# Designing an antibody Fv against a TrmB-family protein

The target is a putative TrmB-family transcription factor from Gammaproteobacteria, possibly a single domain of it.

Target sequence: MLKRVMQLGRADIGEIAQGLPQERSVVSRHLQMLLEAGIVRGTKVSRQMFYEVDGPAVVARLEAILEHMKSLAPFCCPGTS

Starting Fv, numbered sequentially along each chain: VH: QVQLQQSGAELVKPGASVKLSCKASGYNFNIYYMQWVKQRPGQGLEWIGEIFPVKGTTNYNQKFKGKATLTVDTSSSTAYMQLSSLTSEDSAVYYCANLDYMDDYWGQGTTLTVSS VL: DVVMTQTPLSLPVSLGDQASISCRSSQSLLSSNGDNLLHWYLQKPGQSPKLLIYKASNRFSGVPDRFSGSGSGTDFTLKISRVEAEDLGVYFCSQDLTYPSTFGGGTKLEIK

The predicted pose of the binder on its target:
């Protein structure tokens, strides 16, 4: 699903679901989870909802994961030098 | 089957407040804006405002700021509109709606009567 | 606010006639994408409004092809090629290019 949204850039739920094997209700639930997580944002244009990856939010999350992995490095990996 | 089920008619006194409800079923309530619209008898339609349930984000018609407060309960898929400091000008039918051009859904309307 | 002016206020017709309803906006409704953000609704007696036409000329799902919309900028028209009894009610135009969304005053379609 996330890959499909990235490929389309900015798309409504019909466009997202058209290229996925899942039923629209499943796509809708996953989209809700991505919205709640801040990975995807909704933009309203007139009476139409579009969805797109929130690039800055994704980058911020990846940076947080990287910082967490750095904090685990002494435990999971030999010391880096 | 998509359904927007609104609360029943209200008869209230001037100066009171009322909270109208709109329960959604048959679609994912959380990912679409919910709109609220006022219709006075023999009059046109007035857009009150909208709310995005997953974020709680609201946009209000300036005319209704301070009059209407939009909220949601995402766990029950229910939108609410509170109207405060009621006057006879608030007597109307109120609709909740999802006005997306691909998914045009309207509630049945709630009649509010403000009578001294 | 964008003012939406509909004419006529009342439109008596015979069944099978063509009907034409005008909507004029106080500002252009043409968006930067080239879409006219003008929509038409029908409210039948005792019912909620229902979308007929979106973005000036696109029929909503399930709307018969006897309904058509045209126009651009500030002047828009809804046409019904052959009026049927089920078409009776009040027609509204609306815009949502700018906040707040606004509606026309309505045109009542009735059988004479």
């Amino acid at each position: 699903m996330l890959k499909r949204v990235m490929q389309l850039g900015r798309a409504d739920i019909g466009e997202i679901a058209q290229g996925l094997p899942q039923e629209r209700s499943v796509v809708s639930r996953h989209l809700q989870m991505l919205l709640e997580a801040g990975i995807v944002r909704g933009t309203k244009v007139s009476r139409q909802m579009f969805y797109e990856v929130d690039g800055p939010a994704v980058v911020a999350r990846l940076e947080a994961i990287l910082e967490h992995m750095k904090s685990l490095a002494p435990f999971c990996c030999p010391g880096t030098s | 089957q998509v359904q927007l089920q609104q609360s029943g008619a209200e008869l209230v006194k001037p100066g009171a407040s009322v909270k109208l409800s709109c329960k959604a079923s048959g679609y994912n309530f959380n990912i679409y804006y919910m709109q609220w619209v006022k219709q006075r008898p023999g009059q046109g339609l007035e857009w009150i405002g909208e709310i995005f349930p997953v974020k709680g984000t609201t946009n209000y018609n300036q005319k209704f700021k301070g009059k209407a407060t939009l909220t949601v309960d995402t766990s029950s898929s229910t939108a609410y509109m509170q109207l405060s400091s009621l006057t006879s000008e608030d007597s109307a039918v109120y609709y909740c709606a999802n006005l997306d051009y691909m998914d045009d859904y309207w509630g049945q309307g709630t009649t509010l009567t403000v009578s001294s | 606010d964008v003012v939406m002016t509909q004419t006529p206020l009342s439109l008596p017709v015979s069944l099978g006639d063509q009907a034409s309803i005008s909507c004029r906006s106080s500002q252009s409704l043409l968006s930067s994408n080239g879409d006219n953000l003008l929509h038409w609704y029908l409210q039948k007696p005792g019912q909620s409004p229902k979308l007929l036409i979106y973005k000036a000329s696109n029929r909503f799902s399930g709307v018969p092809d006897r309904f058509s919309g045209s126009g651009s900028g500030t002047d828009f028209t809804l046409k019904i090629s052959r009026v049927e009894a089920e078409d009776l009610g009040v027609y509204f135009c609306s815009q949502d290019l700018t906040y707040p969304s606004t509606f026309g005053g309505g045109t009542k379609l009735e059988i004479k």

All structures and binding outcomes here are computed predictions, not experimental measurements.

## CDR-H1, CDR-H3 and CDR-L3

Round 1. Heavy Y32 in CDR-H1 grazes target I13, R24, M49 and Y51, and light Y99 in CDR-L3 grazes target K44. What happens with heavy Y32L and light Y99D together?

Result: the ranking is about level, and the starting design remains the reference, the best design so far. The leucine rests against target M49, the aspartate finds no lasting partner, and heavy E50 stops leaning on target K44. The gain and losses may roughly cancel.

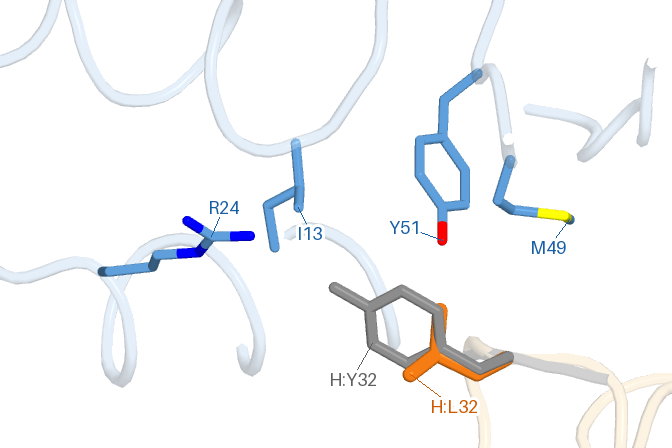
Heavy Y32L near target I13, R24, M49 and Y51, with the old side chain gray, the new one orange and target residues blue. Here and below, any dashes link polar atoms that lie close in one sampled model; the text follows the consensus of the predictions, so the two can differ.

Round 2. Heavy Y101 in CDR-H3 pairs its backbone with that of target R47, and both lies against and hydrogen-bonds to target Q48. How does heavy Y101F, which removes only the hydroxyl, compare?

Result: the calculation disfavors it. No reliable binding geometry emerges, so the cause is uncertain, though a polar tip may suit the surroundings of target Q48 better than a bare ring.

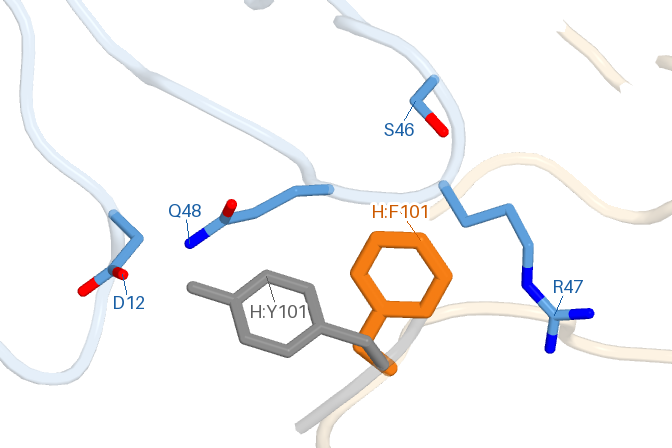
Heavy Y101F with target D12, S46, R47 and Q48.

Round 3. In CDR-H1, heavy N28 hydrogen-bonds to target Q32 and the backbone of target S28, while heavy Y33 lies against target K44 and M49. What do heavy N28A and Y33H do?

Result: the pair ranks lower, with no dependable placement on the target. Alanine has no side-chain hydrogen bonds to offer and histidine has a smaller, more polar ring, so either swap could be responsible.

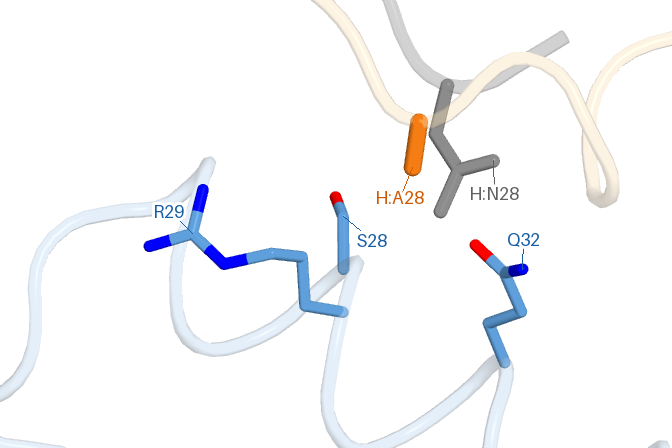
Heavy N28A beside target S28, R29 and Q32.

Round 4. Return to heavy Y32, with its faint contacts to target I13, R24, M49 and Y51. What does heavy Y32L do alone?

Result: this variant is expected to be a weaker binder, and its docking is uncertain. The ring may help shape the loop, but the contacts do not explain why adding light Y99D left round 1 level.

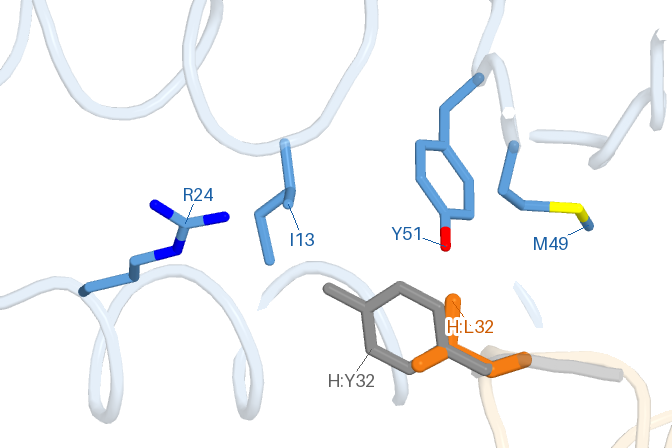
Heavy Y32L with target I13, R24, M49 and Y51.

Round 5. Heavy N28 bonds to target S28 and Q32, and heavy Y33 covers target K44 and M49. How do heavy N28Y and Y33D fare?

Result: the design ranks lower and cannot be placed with confidence. Aspartate could in principle pair with target K44, but it gives up the ring that covers target M49. As in round 3, losing either the small amide or the tyrosine may be the cause.

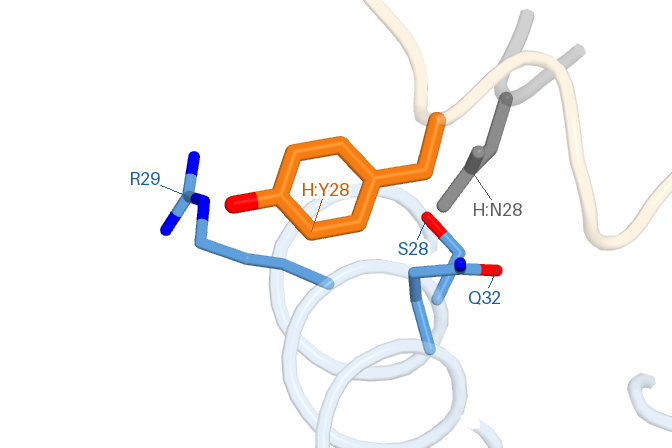
Heavy N28Y beside target S28, R29 and Q32.

Round 6. Heavy D100 in CDR-H3 hydrogen-bonds to the backbone of target M49. Light D96 in CDR-L3 touches and hydrogen-bonds to target S46 and R47, and forms a salt bridge with the arginine. What follows from heavy D100E with light D96S?

Result: the calculation disfavors the pair and settles on no trustworthy arrangement. Lengthening one acid and removing the other plausibly upsets the polar network around target R47.

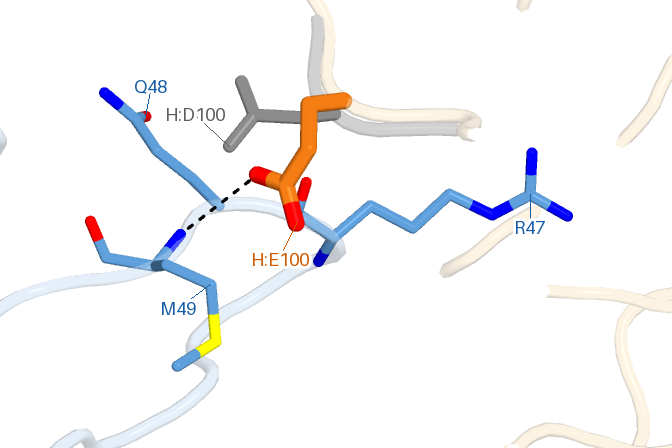
Heavy D100E near target R47, Q48 and M49.

## CDR-H2 and the light-chain loops

Round 7. Heavy F52 in CDR-H2 rests on target M49. What is the effect of heavy F52W?

Result: the modelled interface improves greatly, and this variant becomes the reference. Tryptophan keeps target M49 and also reaches target L35 and G42. Its larger ring probably fills a nonpolar patch between helix and strand, where glycine leaves room.

The polar contacts shift too. Heavy D104 takes over the salt bridge to target R47 from light D96, which also loses its bond to that residue's backbone, and heavy D100 releases the backbone of target M49.

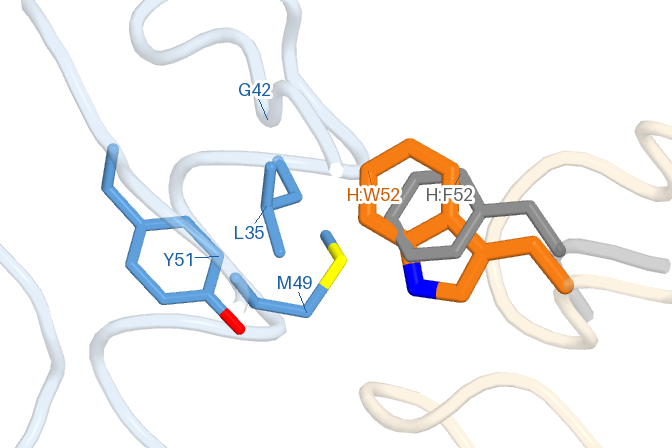
Heavy F52W among target L35, G42, M49 and Y51.

Round 8. Light D96 now touches and hydrogen-bonds to target S46. How does light D96E, the same charge on a longer side chain, compare?

Result: it ranks lower. Glutamate keeps the contacts with target S46 and even touches target R47, so the contacts do not account for the drop. Perhaps the longer, more flexible side chain fits this spot less comfortably.

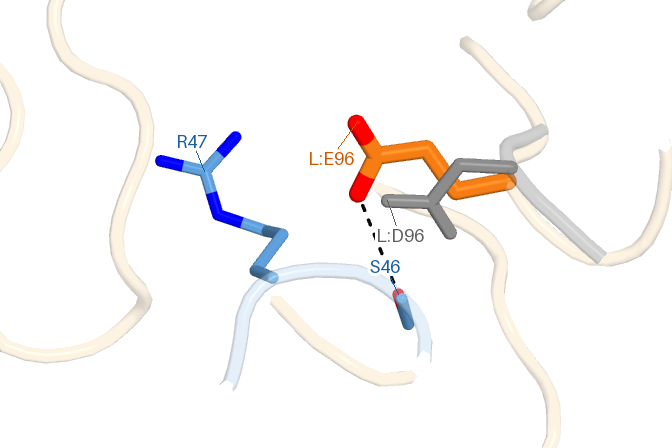
Light D96E beside target S46 and R47.

Round 9. Light K55 in CDR-L2 just brushes target Q48, and light D96 holds target S46. What about light K55P with light D96N?

Result: the modelled interface deteriorates sharply. Proline makes no lasting contact, and asparagine leaves target S46 to lie against target R47. Heavy D104 loses its salt bridge to that arginine, although heavy D100 gains one to target K44. Proline may distort its loop, or the lost charge at light 96 may unsettle the network.

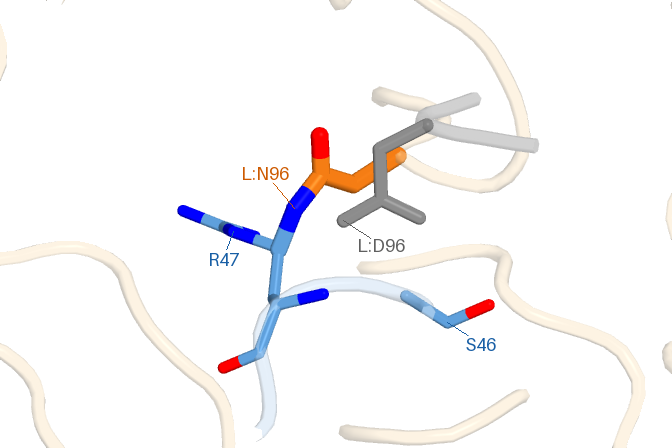
Light D96N beside target S46 and R47.

## CDR-H3 and the surface from target K44 to M49

Round 10. In the reference, heavy L99 makes a backbone hydrogen bond to target R47. Heavy Y101 pairs backbones with that arginine, lies against it and target Q48, and hydrogen-bonds to target D12. Where do heavy L99F and Y101K rank?

Result: the calculation favors the pair, and both swaps join heavy W52 in the reference. Phenylalanine lies against target R47, while lysine keeps only the backbone pairing. An aromatic face is a good partner for arginine, and lysine keeps a polar tip at heavy 101, but neither swap can be credited separately.

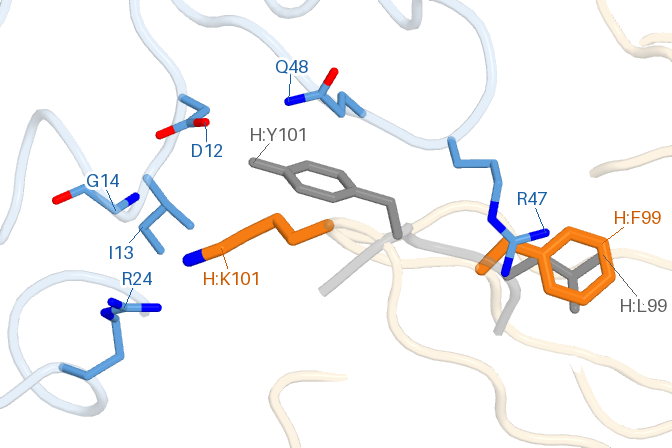
Heavy Y101K and L99F with target D12, I13, G14, R24, R47 and Q48.

Round 11. Heavy E50 in CDR-H2 forms a salt bridge with target K44, and light K55 now hydrogen-bonds to target Q48. What happens with heavy E50I and light K55L?

Result: the variant is expected to be a much weaker binder, with no credible docking. Neither hydrocarbon side chain can make the bond it replaces, which could leave polar target groups without partners.

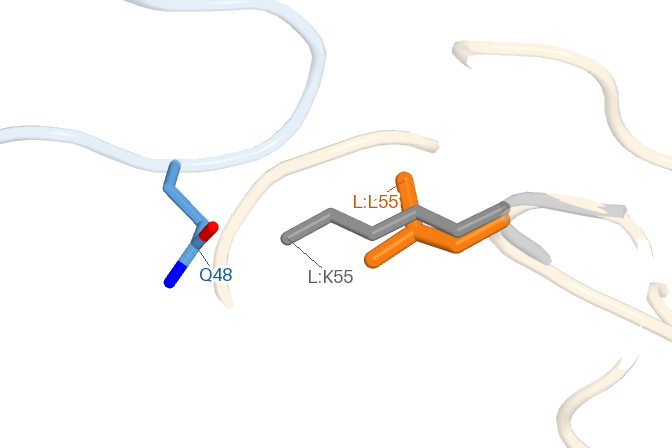
Light K55L near target Q48, with the variant overlaid on the reference pose.

Round 12. Heavy Y33 still covers target K44 and M49, and light Y99 grazes target K44. How do heavy Y33A and light Y99F perform?

Result: they rank far lower, and the binder's position is unresolved. Removing the heavy-chain ring seems the likelier cause, in keeping with rounds 3 and 5, but heavy Y33 is never changed alone.

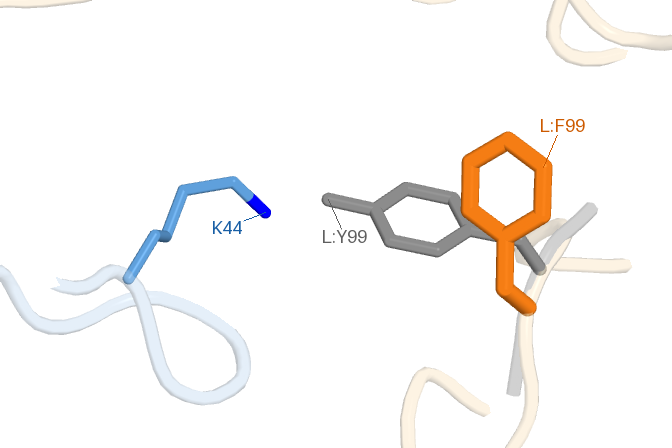
Light Y99F near target K44, with the variant overlaid on the reference pose.

## Contacts around target L35, S46 and R47

Round 13. Heavy Y32 now only skims target I13, while light D96 touches and hydrogen-bonds to target S46. What comes of heavy Y32M with light D96T?

Result: the calculation strongly disfavors them. Threonine preserves the contacts with target S46, and methionine has no steady partner. The losses lie elsewhere: heavy V54 leaves target L35, heavy K101 loses its backbone pairing with target R47, and light L51 leaves that arginine. One or both swaps may subtly shift how the Fv sits.

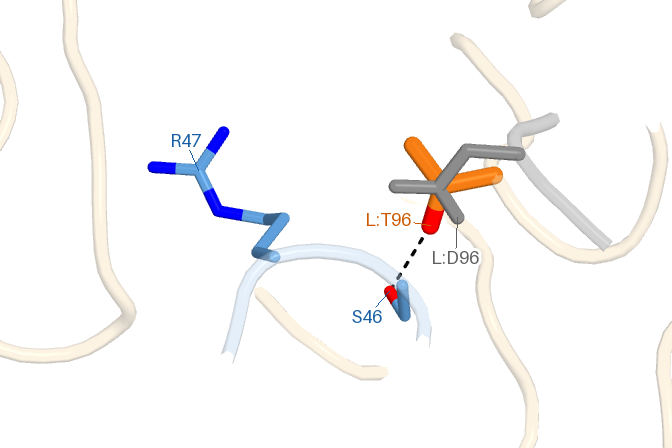
Light D96T beside target S46 and R47.

Round 14. Heavy V54 in CDR-H2 sits against target L35. What does the extra carbon of heavy V54L do?

Result: the design ranks lower. Leucine touches both target L35 and E36, but heavy W52 loses contact with target G42. The larger neighbor probably nudges the tryptophan out of its best position.

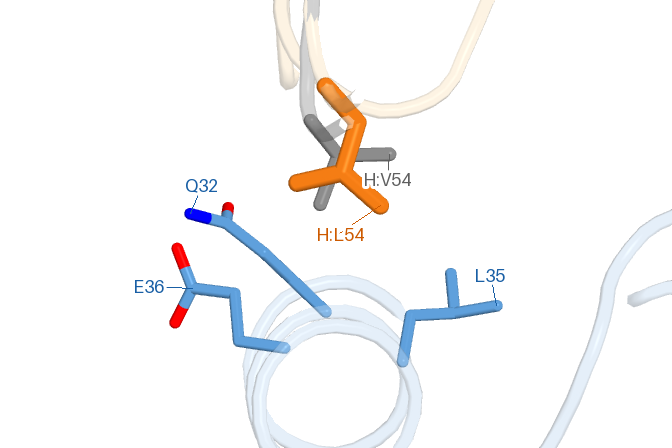
Heavy V54L with target Q32, L35 and E36.

Round 15. Light L37 in CDR-L1 rests on target S46. How does light L37Y compare?

Result: the calculation barely distinguishes the two, so the reference keeps leucine. Tyrosine touches target V45 as well as S46, which suggests there is room for a ring but little to gain from it.

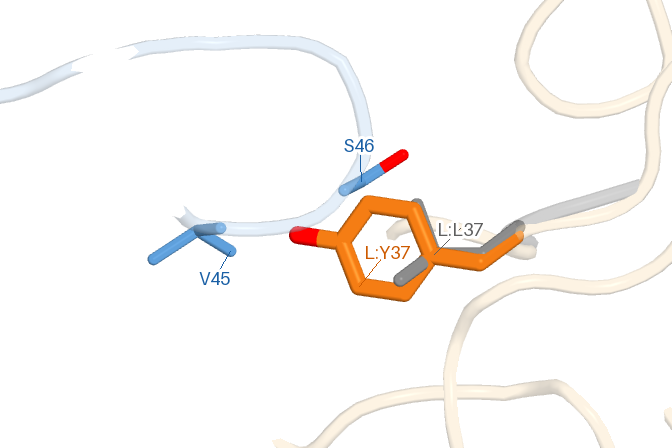
Light L37Y beside target V45 and S46.

## CDR-H3 and CDR-H2

Round 16. In CDR-H3, heavy M102 has no persistent target contact, and heavy D103 makes a backbone hydrogen bond to target R47. What do heavy M102D and D103N bring?

Result: the modelled interface improves, and both swaps enter the reference. The new aspartate only grazes target R24, and the asparagine only grazes target R47. However, heavy D100 gains a backbone hydrogen bond to target R47, and light H39 gains a hydrogen bond to target S46. Moving the negative charge one position may settle the loop, so the benefit looks largely indirect.

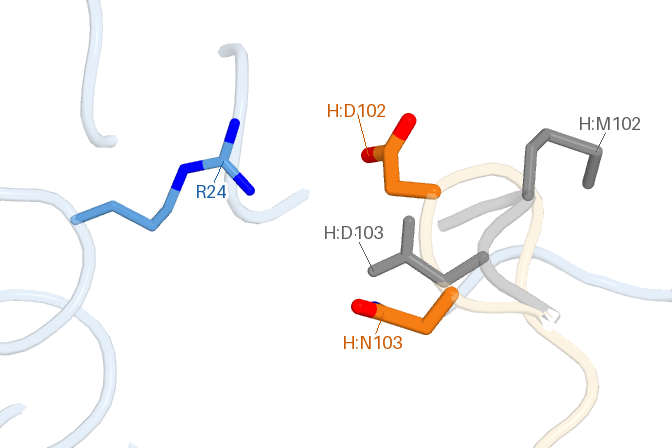
Heavy M102D and D103N near target R24, with the earlier binder overlaid on the variant's pose.

Round 17. Heavy W52 spans target L35, G42 and M49, while heavy K101 pairs backbones with target R47 and lies against target Q48. What happens when heavy W52F and K101Y restore the starting residues?

Result: the design ranks far lower, and the reference stands. Phenylalanine reaches only target M49. Tyrosine keeps the lysine's contacts and adds some with target R47, while heavy I31 gains target Y51 and heavy Y32 gains target M49. Yet the hydrogen bonds from heavy D100, light H39 and light K55 disappear. Given round 7, losing tryptophan probably explains much of the drop, though the tyrosine may contribute.

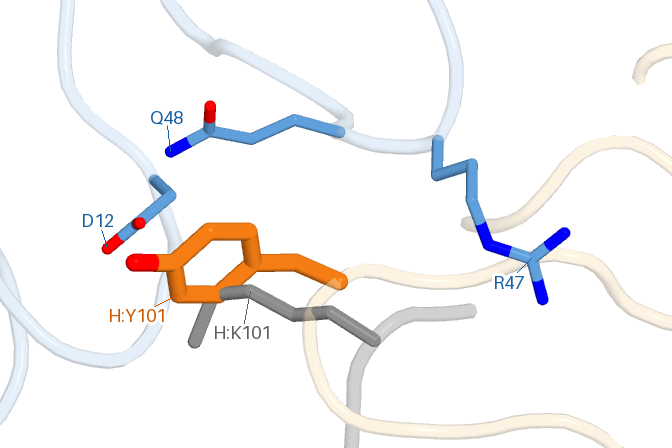
Heavy K101Y with target D12, R47 and Q48.

## The whole interface

The best design comes from round 16, carrying heavy F52W, L99F, Y101K, M102D and D103N with an unchanged light chain. It ranks far above the start, and its predicted interface is moderately confident.

Final sequence: VH: QVQLQQSGAELVKPGASVKLSCKASGYNFNIYYMQWVKQRPGQGLEWIGEIWPVKGTTNYNQKFKGKATLTVDTSSSTAYMQLSSLTSEDSAVYYCANFDKDNDYWGQGTTLTVSS VL: DVVMTQTPLSLPVSLGDQASISCRSSQSLLSSNGDNLLHWYLQKPGQSPKLLIYKASNRFSGVPDRFSGSGSGTDFTLKISRVEAEDLGVYFCSQDLTYPSTFGGGTKLEIK

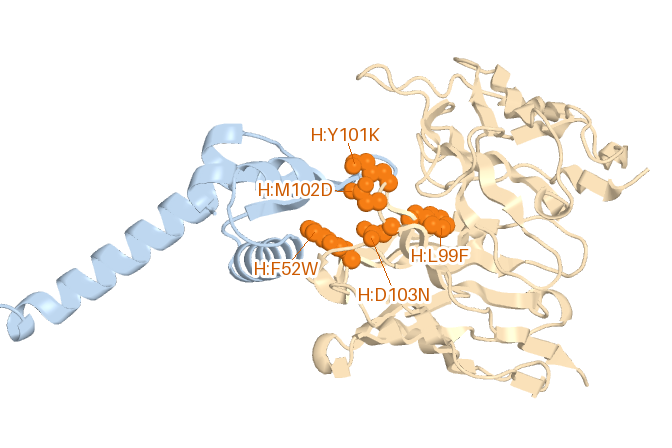
The whole final complex, with the target pale blue, the binder pale orange and side chains that differ from the start as orange spheres.

What does this target want from a binder? Most clearly, the predictions favor tryptophan at heavy 52, covering target L35, G42 and M49, with a compact valine beside it at heavy 54. Along the target helix, the model has the amide of heavy N28 bonding to target S28 and Q32, with heavy N30 and I31 adding surface contact and heavy K55 bonding to the backbone of target L35. Target K44 meets a ring at heavy Y33 and an acid at heavy E50, although the evidence for keeping these two and heavy N28 comes only from paired swaps.

Target R47 is the other center. The favored design surrounds it with an aromatic ring at heavy F99, backbone bonds from heavy D100 and K101, a salt bridge from heavy D104, and light H39, Y41 and L51. Heavy D102 with N103 appears to support this arrangement. Next door, target S46 takes hydrogen bonds from light H39 and the short acid light D96, and target Q48 takes one from light K55. Light 37 accepts leucine or tyrosine.

The predictions argue against shrinking heavy 52, enlarging heavy 54 to leucine, lengthening light 96 or putting a bare phenyl ring at heavy 101. They also counsel caution in replacing heavy Y32 or trading charged contacts for hydrocarbon ones. Above all, they favor swaps that preserve the neighboring interactions, since an added contact alone does not ensure a higher rank.